The starting design is a nanobody that lies across the strands and neighbouring loops of a bacterial cupin. All structures and binding outcomes described here are computed, not measured.

Target: MKKITVKRLEDEELCKRGIFSWPIWEKEVSKFSWIYSEEEACYIVDGKATVTPLDGQHAISVSSGDYVVFPAGLECIWEIHEAIKKHFNFE

Starting design, numbered sequentially along the chain: QVKLEESGGGLVQAGGSLRLSCAASGRTFSDLSFGWFRQTPGKERELVAAIGRDGSRTHYADSVKGRFTISRDNAKSTVYLQMNSLKPEDTAVYYCAAQDMRIAKTYWGPGTQVTVSS

Computed backbone of the complex, before any changes:
């Protein structure tokens, strides 16, 4: 099962998890395919993107403030509409 | 910019084993994560196994868990797929894919045929 989860976490929870200490990834407006060899949790600081799983699941939109978990084994297409800045961590 | 070349495919009896290799060149191997995919005619390509950049995290399709093992050897710039207890349904062209997170790019090898006879 390869479901993407999206949540909005309260500021207190973001701090408790240490999310803002996670490494930063940035990417300009672009479109690319991606394979998740491992689960990735991330927090979107800025930007907007659509992530479309290749297994037929519905595409999701991600934007500033979203906490997103991408499951291991997911294949998808990222389409970045506004340059992304995110904190990320592998679980 | 990354060149991948698979080897080790061939014909094998059901219950047998093969080890596929994927040699990578062109970029620093340690920056890449890898996956093995397979495809049969008329069907969509499917992920078989994947390995992260440091090798500590792996993922397997349910159909191959317990039978296949992905690994990487940084000194040889090579990723392996050890395939044990092969079944006729494992027959496919197997492709290696490499991903560079820094530039969000995926590279593919030309594929190697694996045929499992009953």
């Amino acid at each position: 099962m390869k479901k993407i989860t999206v949540k909005r976490l309260e500021d207190e929870e973001l701090c408790k998890r240490g999310i803002f200490s996670w490494p930063i990834w940035e990417k300009e407006v672009s479109k690319f395919s991606w394979i998740y060899s491992e689960e990735e949790a991330c927090y979107i600081v800025d930007g907007k993107a659509t992530v479309t799983p290749l297994d037929g699941q519905h595409a999701i939109s991600v934007s500033s403030g979203d906490y997103v978990v991408f499951p291991a084994g997911l294949e998808c297409i990222w389409e970045i509409h506004e340059a992304i800045k995110k904190h990320f961590n592998f679980e | 910019q990354v060149k991948l070349e698979e080897s080790g495919g061939g014909l094998v009896q059901a219950g047998g084993s093969l080890r596929l290799s994927c040699a990578a060149s062109g970029r620093t191997f340690s920056d890449l994560s890898f996956g093995w995919f397979r495809q049969t005619p008329g069907k969509e390509r499917e992920l078989v196994a994947a390995i992260g950049r440091d090798g500590s995290r792996t993922h397997y399709a349910d159909s191959v868990k317990g039978r296949f093992t992905i690994s990487r050897d940084n000194a040889k710039s090579t990723v392996y797929l050890q395939m044990n207890s092969l079944k006729p349904e494992d027959t496919a062209v197997y492709y290696c894919a490499a991903q560079d997170m820094r530039i969000a790019k995926t590279y593919w090898g030309p594929g190697t045929q694996v045929t499992v006879s009953s």

In CDR3, Gln99, Met101 and Ala104 cover the target's Trp25, Lys27, Phe32, Trp34, Ile35 and Phe88. Framework residues Phe37 and Leu47 also rest on target Ile35. CDR2 meets the target's loops at Ser37, Glu38, Ala72 and Gly73. Each design mutates the template, meaning the best binder so far.

G52Y/Q99I/T106N replaces Gln99, which lies against target Trp34 and Ile35 and hydrogen-bonds to the Ile35 backbone, plus two residues in marginal contact. Predicted direction of binding: downward. No reliable pose emerges. Isoleucine cannot make that side-chain hydrogen bond, which may contribute.

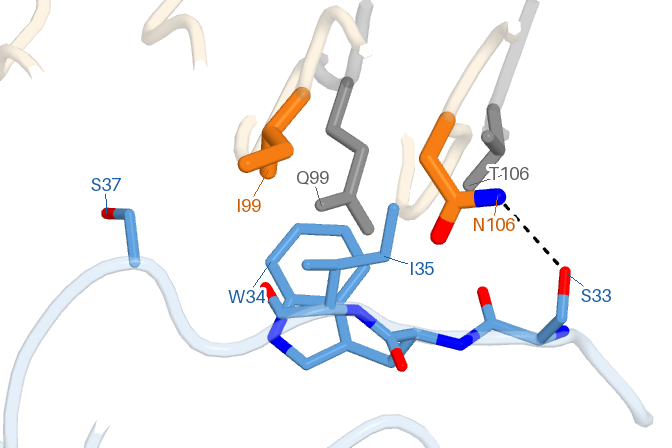
Q99I/T106N near target Ser33, Trp34 and Ile35, with old side chains gray, new ones orange and target residues blue. Here and below, any dashes link polar atoms that lie close in one sampled model; the text goes by what most predictions agree on, which may be fewer bonds.

G52A/R57K/D100Y alters Gly52, which grazes target Ser37 and Glu38, Arg57, salt-bridged to that glutamate, and Asp100, which skims target Trp34. Modelled effect on binding: probable improvement. Ala52 now packs against Glu38, while Lys57 keeps touching it but trades the salt bridge for a hydrogen bond to the target's Glu91 backbone. Tyr100 stays peripheral. The added methyl may fill a small gap, though no mutation is isolated. This becomes the template.

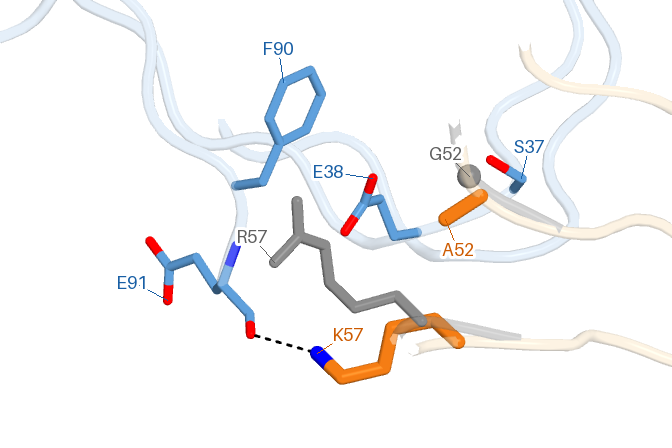
G52A/R57K with target Ser37, Glu38, Phe90 and Glu91.

I103W/T106M changes Ile103, whose backbone hydrogen-bonds to target Lys27, and Thr106, which brushes target Ser33. For this pair, predicted binding is far lower. The binder cannot be placed with confidence, so crowding by tryptophan is only a guess.

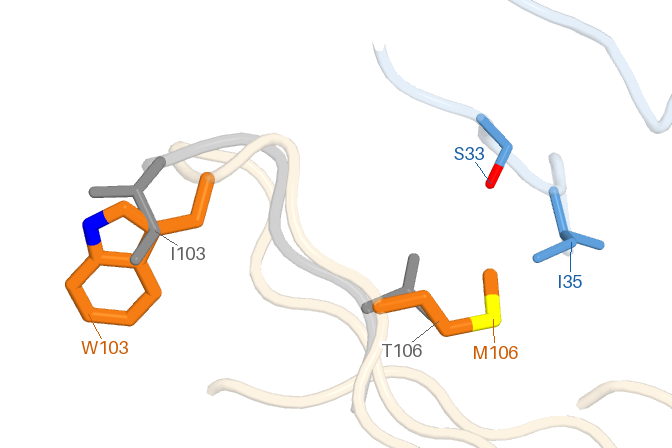
I103W/T106M laid onto the template's pose, with target Ser33 and Ile35.

H59V/I103E/T106I revisits both positions and also replaces His59, which rests on target Gly73. Computed binding outlook: strongly negative. With no dependable pose, the contacts offer no explanation.

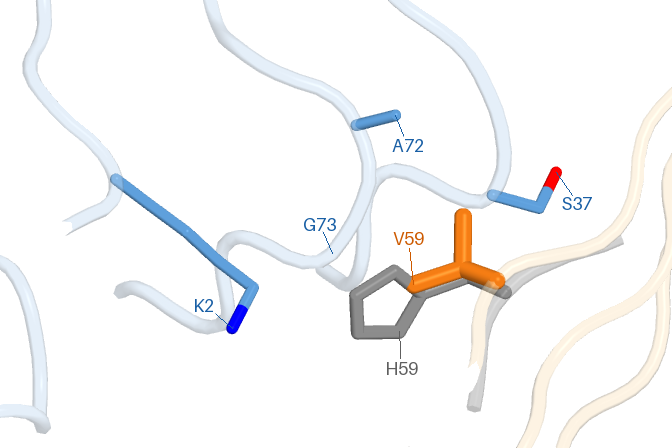
H59V with target Lys2, Ser37, Ala72 and Gly73.

H59V/I103E makes the same swaps beside target Gly73 and Lys27 but keeps Thr106. If the binder takes on this pair, its engagement is expected to be severely impaired. The pose is again uncertain, and the drop on this template evidently does not require T106I.

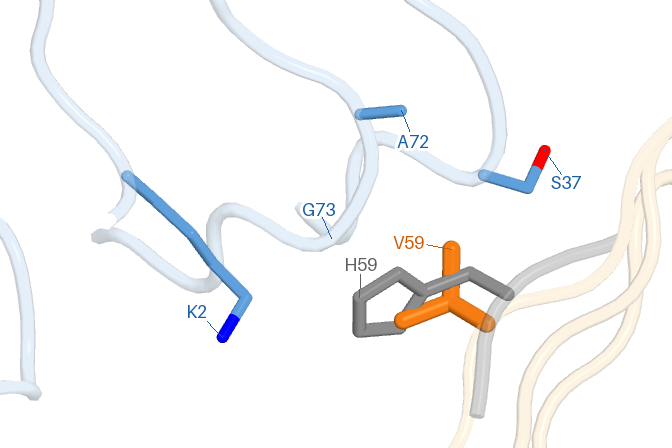
H59V beside target Ala72 and Gly73.

A52G/M101Y removes the methyl against target Glu38 and replaces the methionine lying among target Trp25, Trp34, Phe88 and Phe90. As long as both are included, the binder is predicted to underperform the template. Gly52 only grazes the target loop, and Tyr101 keeps the backbone hydrogen bond to Trp25 but stops packing against it. Binder Ser33 gains a hydrogen bond to target Ser37, and Ala104 reaches target Trp34, apparently without compensating. Flexible methionine may fit the aromatic cluster better than a rigid ring, though the lost methyl could also matter.

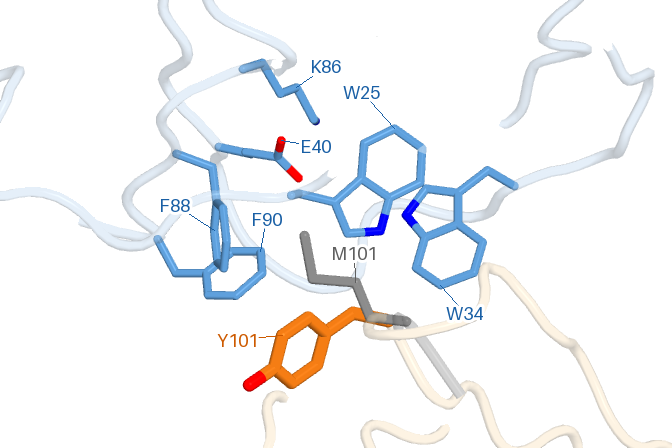
M101Y among target Trp25, Trp34, Phe88 and Phe90.

S33K/H59W/Q99E changes binder Ser33, just touching target Ser37, along with His59 on target Gly73 and Gln99 on target Trp34 and Ile35. Predicted direction of binding: sharply downward. No clear pose results. Burying a charge at 99 could be costly, as could either larger side chain.

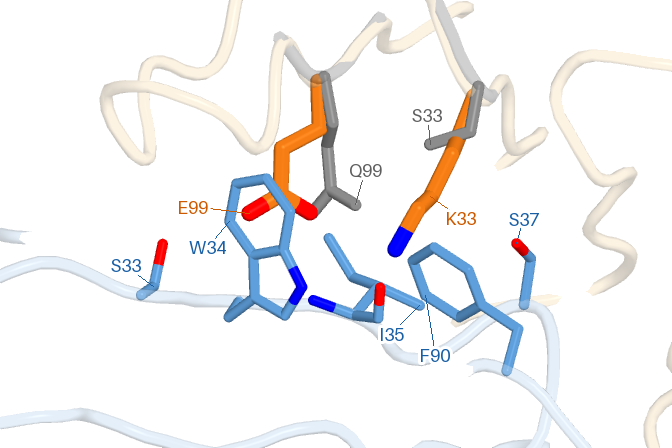
S33K/Q99E laid onto the template's pose, with target Trp34, Ile35 and Ser37.

S33N/K57E alters the same serine and reverses the charge of Lys57, which contacts target Glu38 and Glu91. Modelled effect on binding: probable major impairment. The placement is unreliable, but repulsion between Glu57 and those acidic residues is plausible.

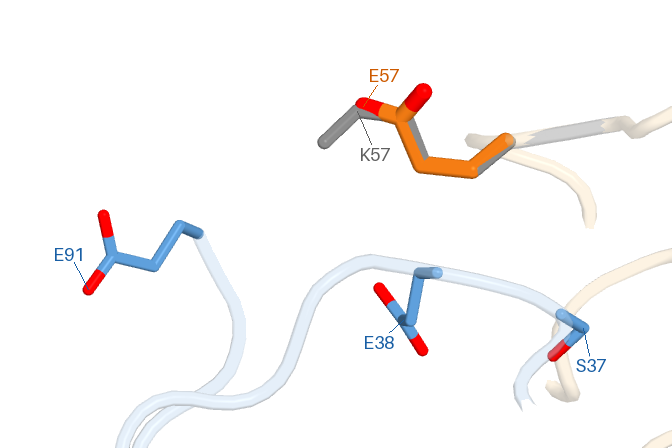
K57E laid onto the template's pose, with target Glu38 and Glu91.

A50V/I51L/A104L replaces Ala50, set against target Ser37, Ile51, which skims it, and Ala104, on target Phe32. For this trio, computed binding is much lower. The model settles on no pose; perhaps one or both alanine sites lack room for branched side chains.

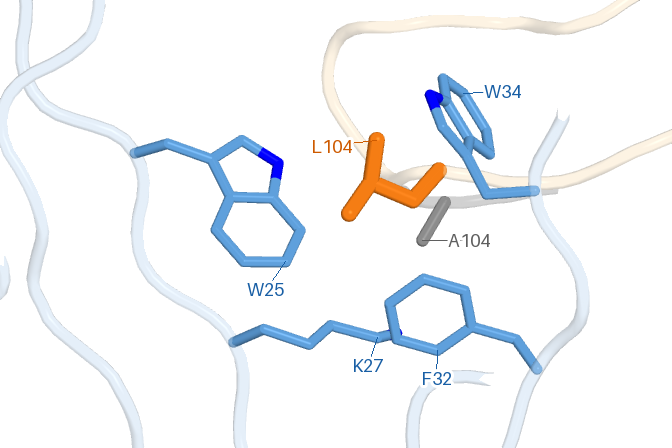
A104L laid onto the template's pose, with target Lys27, Phe32 and Trp34.

R53Y/A104V/K105N again changes the alanine on target Phe32, plus Arg53 and Lys105, which lightly touch target Phe90 and Trp34 respectively. Predicted binding outlook: strongly negative. No trustworthy pose emerges. Tight space at 104 would fit, but two positive charges also disappear.

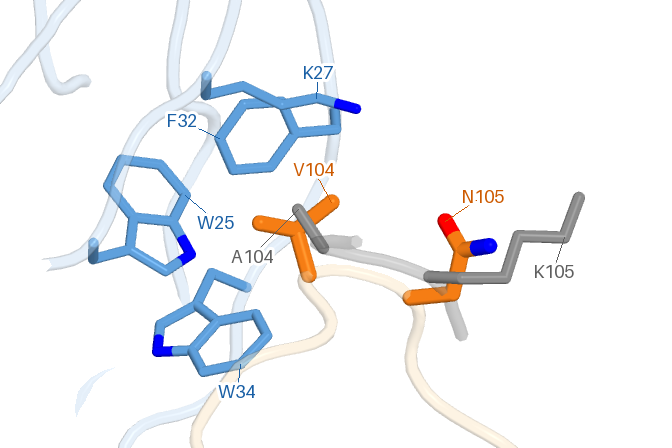
A104V/K105N with target Trp25, Lys27, Phe32 and Trp34.

H59V/R102P/T106I replaces His59 on target Gly73, Arg102 at the edge of target Trp25, and Thr106 at the edge of target Ser33. If the binder takes these on, its engagement is predicted to be enhanced. Val59 covers target Ala72 as well as Gly73, and Ile106 lies along target Ser33, Trp34 and Ile35. Pro102 remains marginal, and Lys57 loses its hydrogen bond to target Glu91. Broader nonpolar packing may help, and proline may steady CDR3, but their shares cannot be separated. All three enter the template.

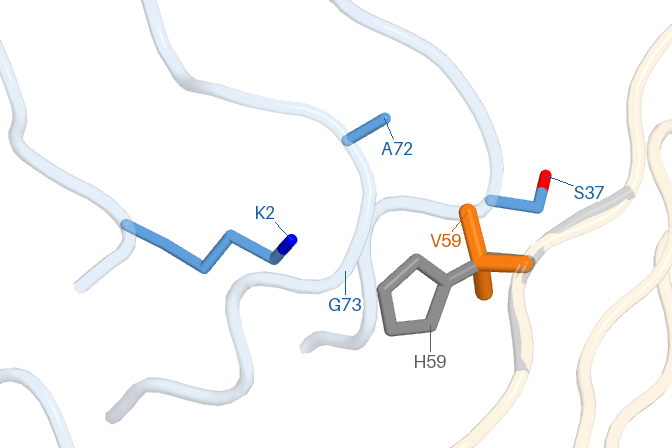
H59V near target Ser37, Ala72 and Gly73.

A50Y/M101N changes the alanine against target Ser37 and the methionine in the target's aromatic cluster. As long as this pair is included, the binder is expected to fall far short of the template. Its pose is unresolved. Tyrosine may be too large at 50, and short, polar asparagine probably suits the aromatic rings poorly.

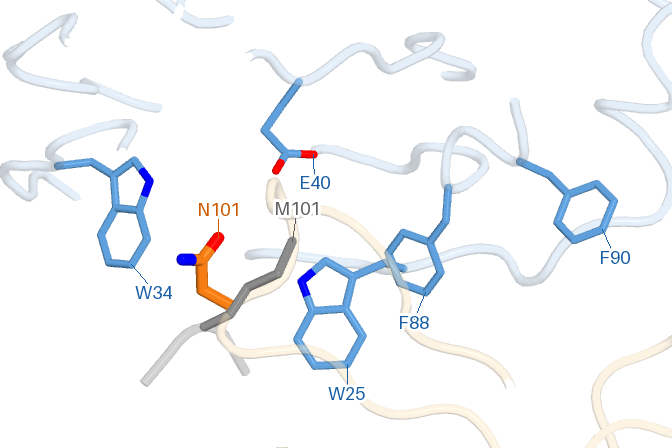
M101N among target Trp25, Trp34, Phe88 and Phe90.

S33H/R53P/I106L alters light contacts with target Ser37 and Phe90, and the isoleucine lying along target Ser33 to Ile35. Computed direction of binding: steeply downward. Without a firm pose, leucine's different branching, proline's backbone constraint and histidine's bulk all remain possible causes.

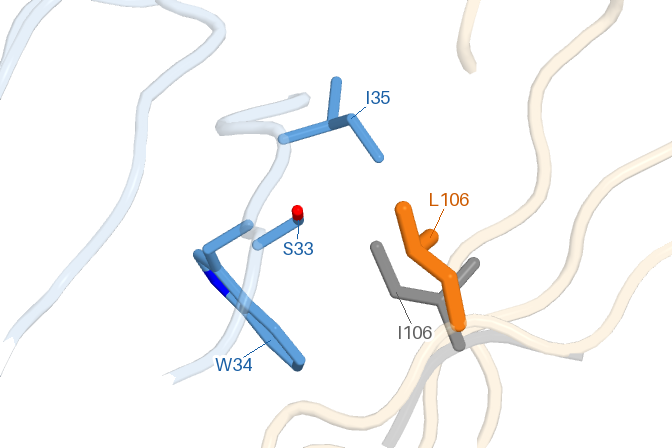
I106L laid onto the template's pose, with target Ser33, Trp34 and Ile35.

K57Y/K105R replaces one lysine resting on target Glu38 and another brushing target Trp34. Modelled effect on binding: probable severe impairment. The new contacts are uncertain, but losing the positive charge beside Glu38 seems a likelier cause than the conservative swap at 105.

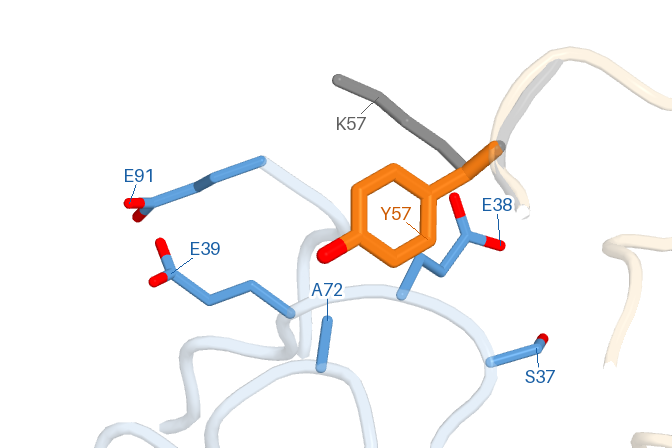
K57Y laid onto the template's pose, with target Glu38, Glu39 and Glu91.

S33L/A52Y/I103M changes the serine near target Ser37, the alanine on target Glu38 and the isoleucine whose backbone bonds to target Lys27. For these mutations, predicted binding is far lower. No convincing pose appears; tyrosine may overfill a space that accepts alanine.

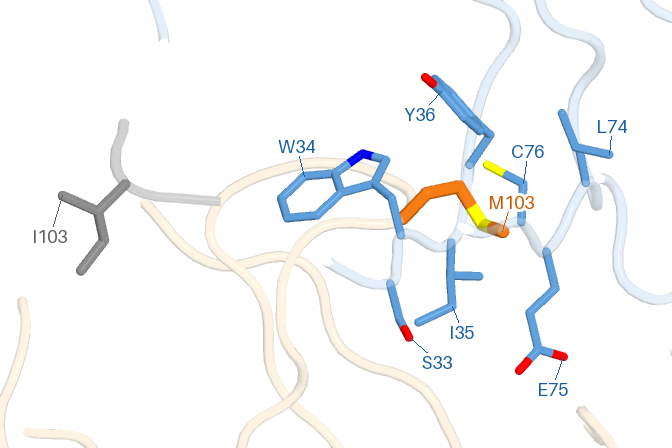
I103M laid onto the template's pose, with target Trp34, Ile35 and Glu75.

I51S/Y100H alters two residues that hardly reach target Ser37 and Trp34 respectively. Computed binding outlook: strongly negative. The pose is undetermined, and such faint contacts do not explain the drop. Ile51 may instead support CDR2 from within.

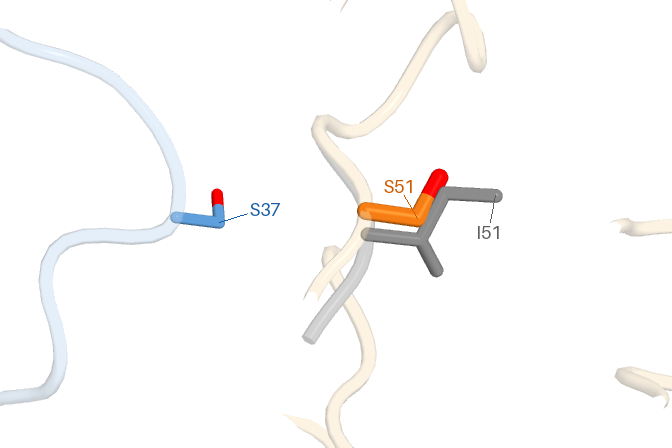
I51S with target Ser37.

A50P/R53A replaces Ala50, against target Ser37, and Arg53, at the fringe of target Phe90. If the binder takes on both, its engagement is predicted to be greatly impaired. It has no reliable placement. Proline lacks a backbone NH and may disturb the strand leading into CDR2.

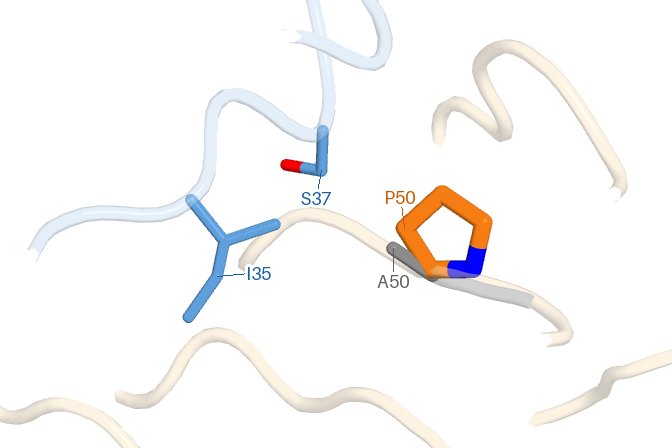
A50P laid onto the template's pose, with target Ile35 and Ser37.

Q99Y/A104Y changes the glutamine bonded to the target's Ile35 backbone and the alanine against target Lys27 and Phe32. As long as both tyrosines are included, the binder is expected to trail the template by a wide margin. No secure pose results, possibly because these close contacts leave no room for rings.

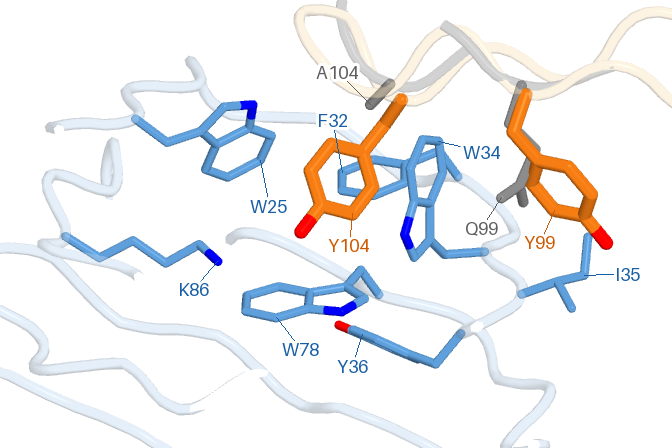
Q99Y/A104Y laid onto the template's pose, with target Trp25, Phe32, Trp34 and Ile35.

G55P/I103E replaces Gly55, which has no consistent target contact, and Ile103, whose backbone bonds to target Lys27. Predicted direction of binding: sharply upward. Pro55 also makes no lasting contact, and Glu103 merely grazes Lys27, losing the hydrogen bond, while Lys57 gains a salt bridge to target Glu38. Proline may shape CDR2 to favor that bridge, and glutamate may feel Lys27's charge, but the mutated residues' own contacts do not explain the gain. Both mutations are kept.

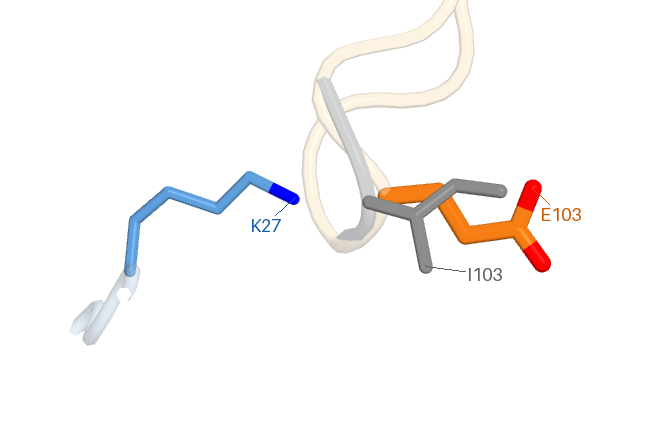
I103E with target Lys27.

The best design overall carries G52A/G55P/R57K/H59V/D100Y/R102P/I103E/T106I. It has a confidently modelled interface and is predicted to bind far better than the start.

Final design: QVKLEESGGGLVQAGGSLRLSCAASGRTFSDLSFGWFRQTPGKERELVAAIARDPSKTVYADSVKGRFTISRDNAKSTVYLQMNSLKPEDTAVYYCAAQYMPEAKIYWGPGTQVTVSS

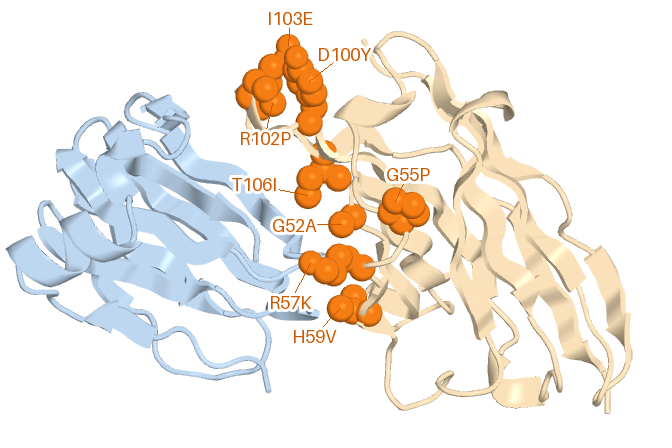
The final complex, with the target pale blue, the binder pale orange and side chains that differ from the start as orange spheres.

The predictions favor a binder that covers the target's strands with close, largely nonpolar packing. That means flexible Met101 among target Trp25, Trp34, Phe88 and Phe90, and hydrophobic Phe37, Leu47 and Ile106 around target Ile35, with Gln99 bonding to its backbone. At the loops, they favor a positive residue at 57 beside target Glu38 and a compact valine at 59 against target Ala72 and Gly73. Alanine suits binder positions 50, 52 and 104.

Designs that enlarge those alanines, remove the positive charge at 57, or replace binder Ser33, Gln99 or Met101 all fare worse in the predictions, though always with other mutations present. Context also matters: H59V/I103E/T106I is strongly disfavored on an earlier template, yet belongs to the best design once Pro55 and Pro102 accompany it. This suggests that the predictions reward loop shape as well as direct contact.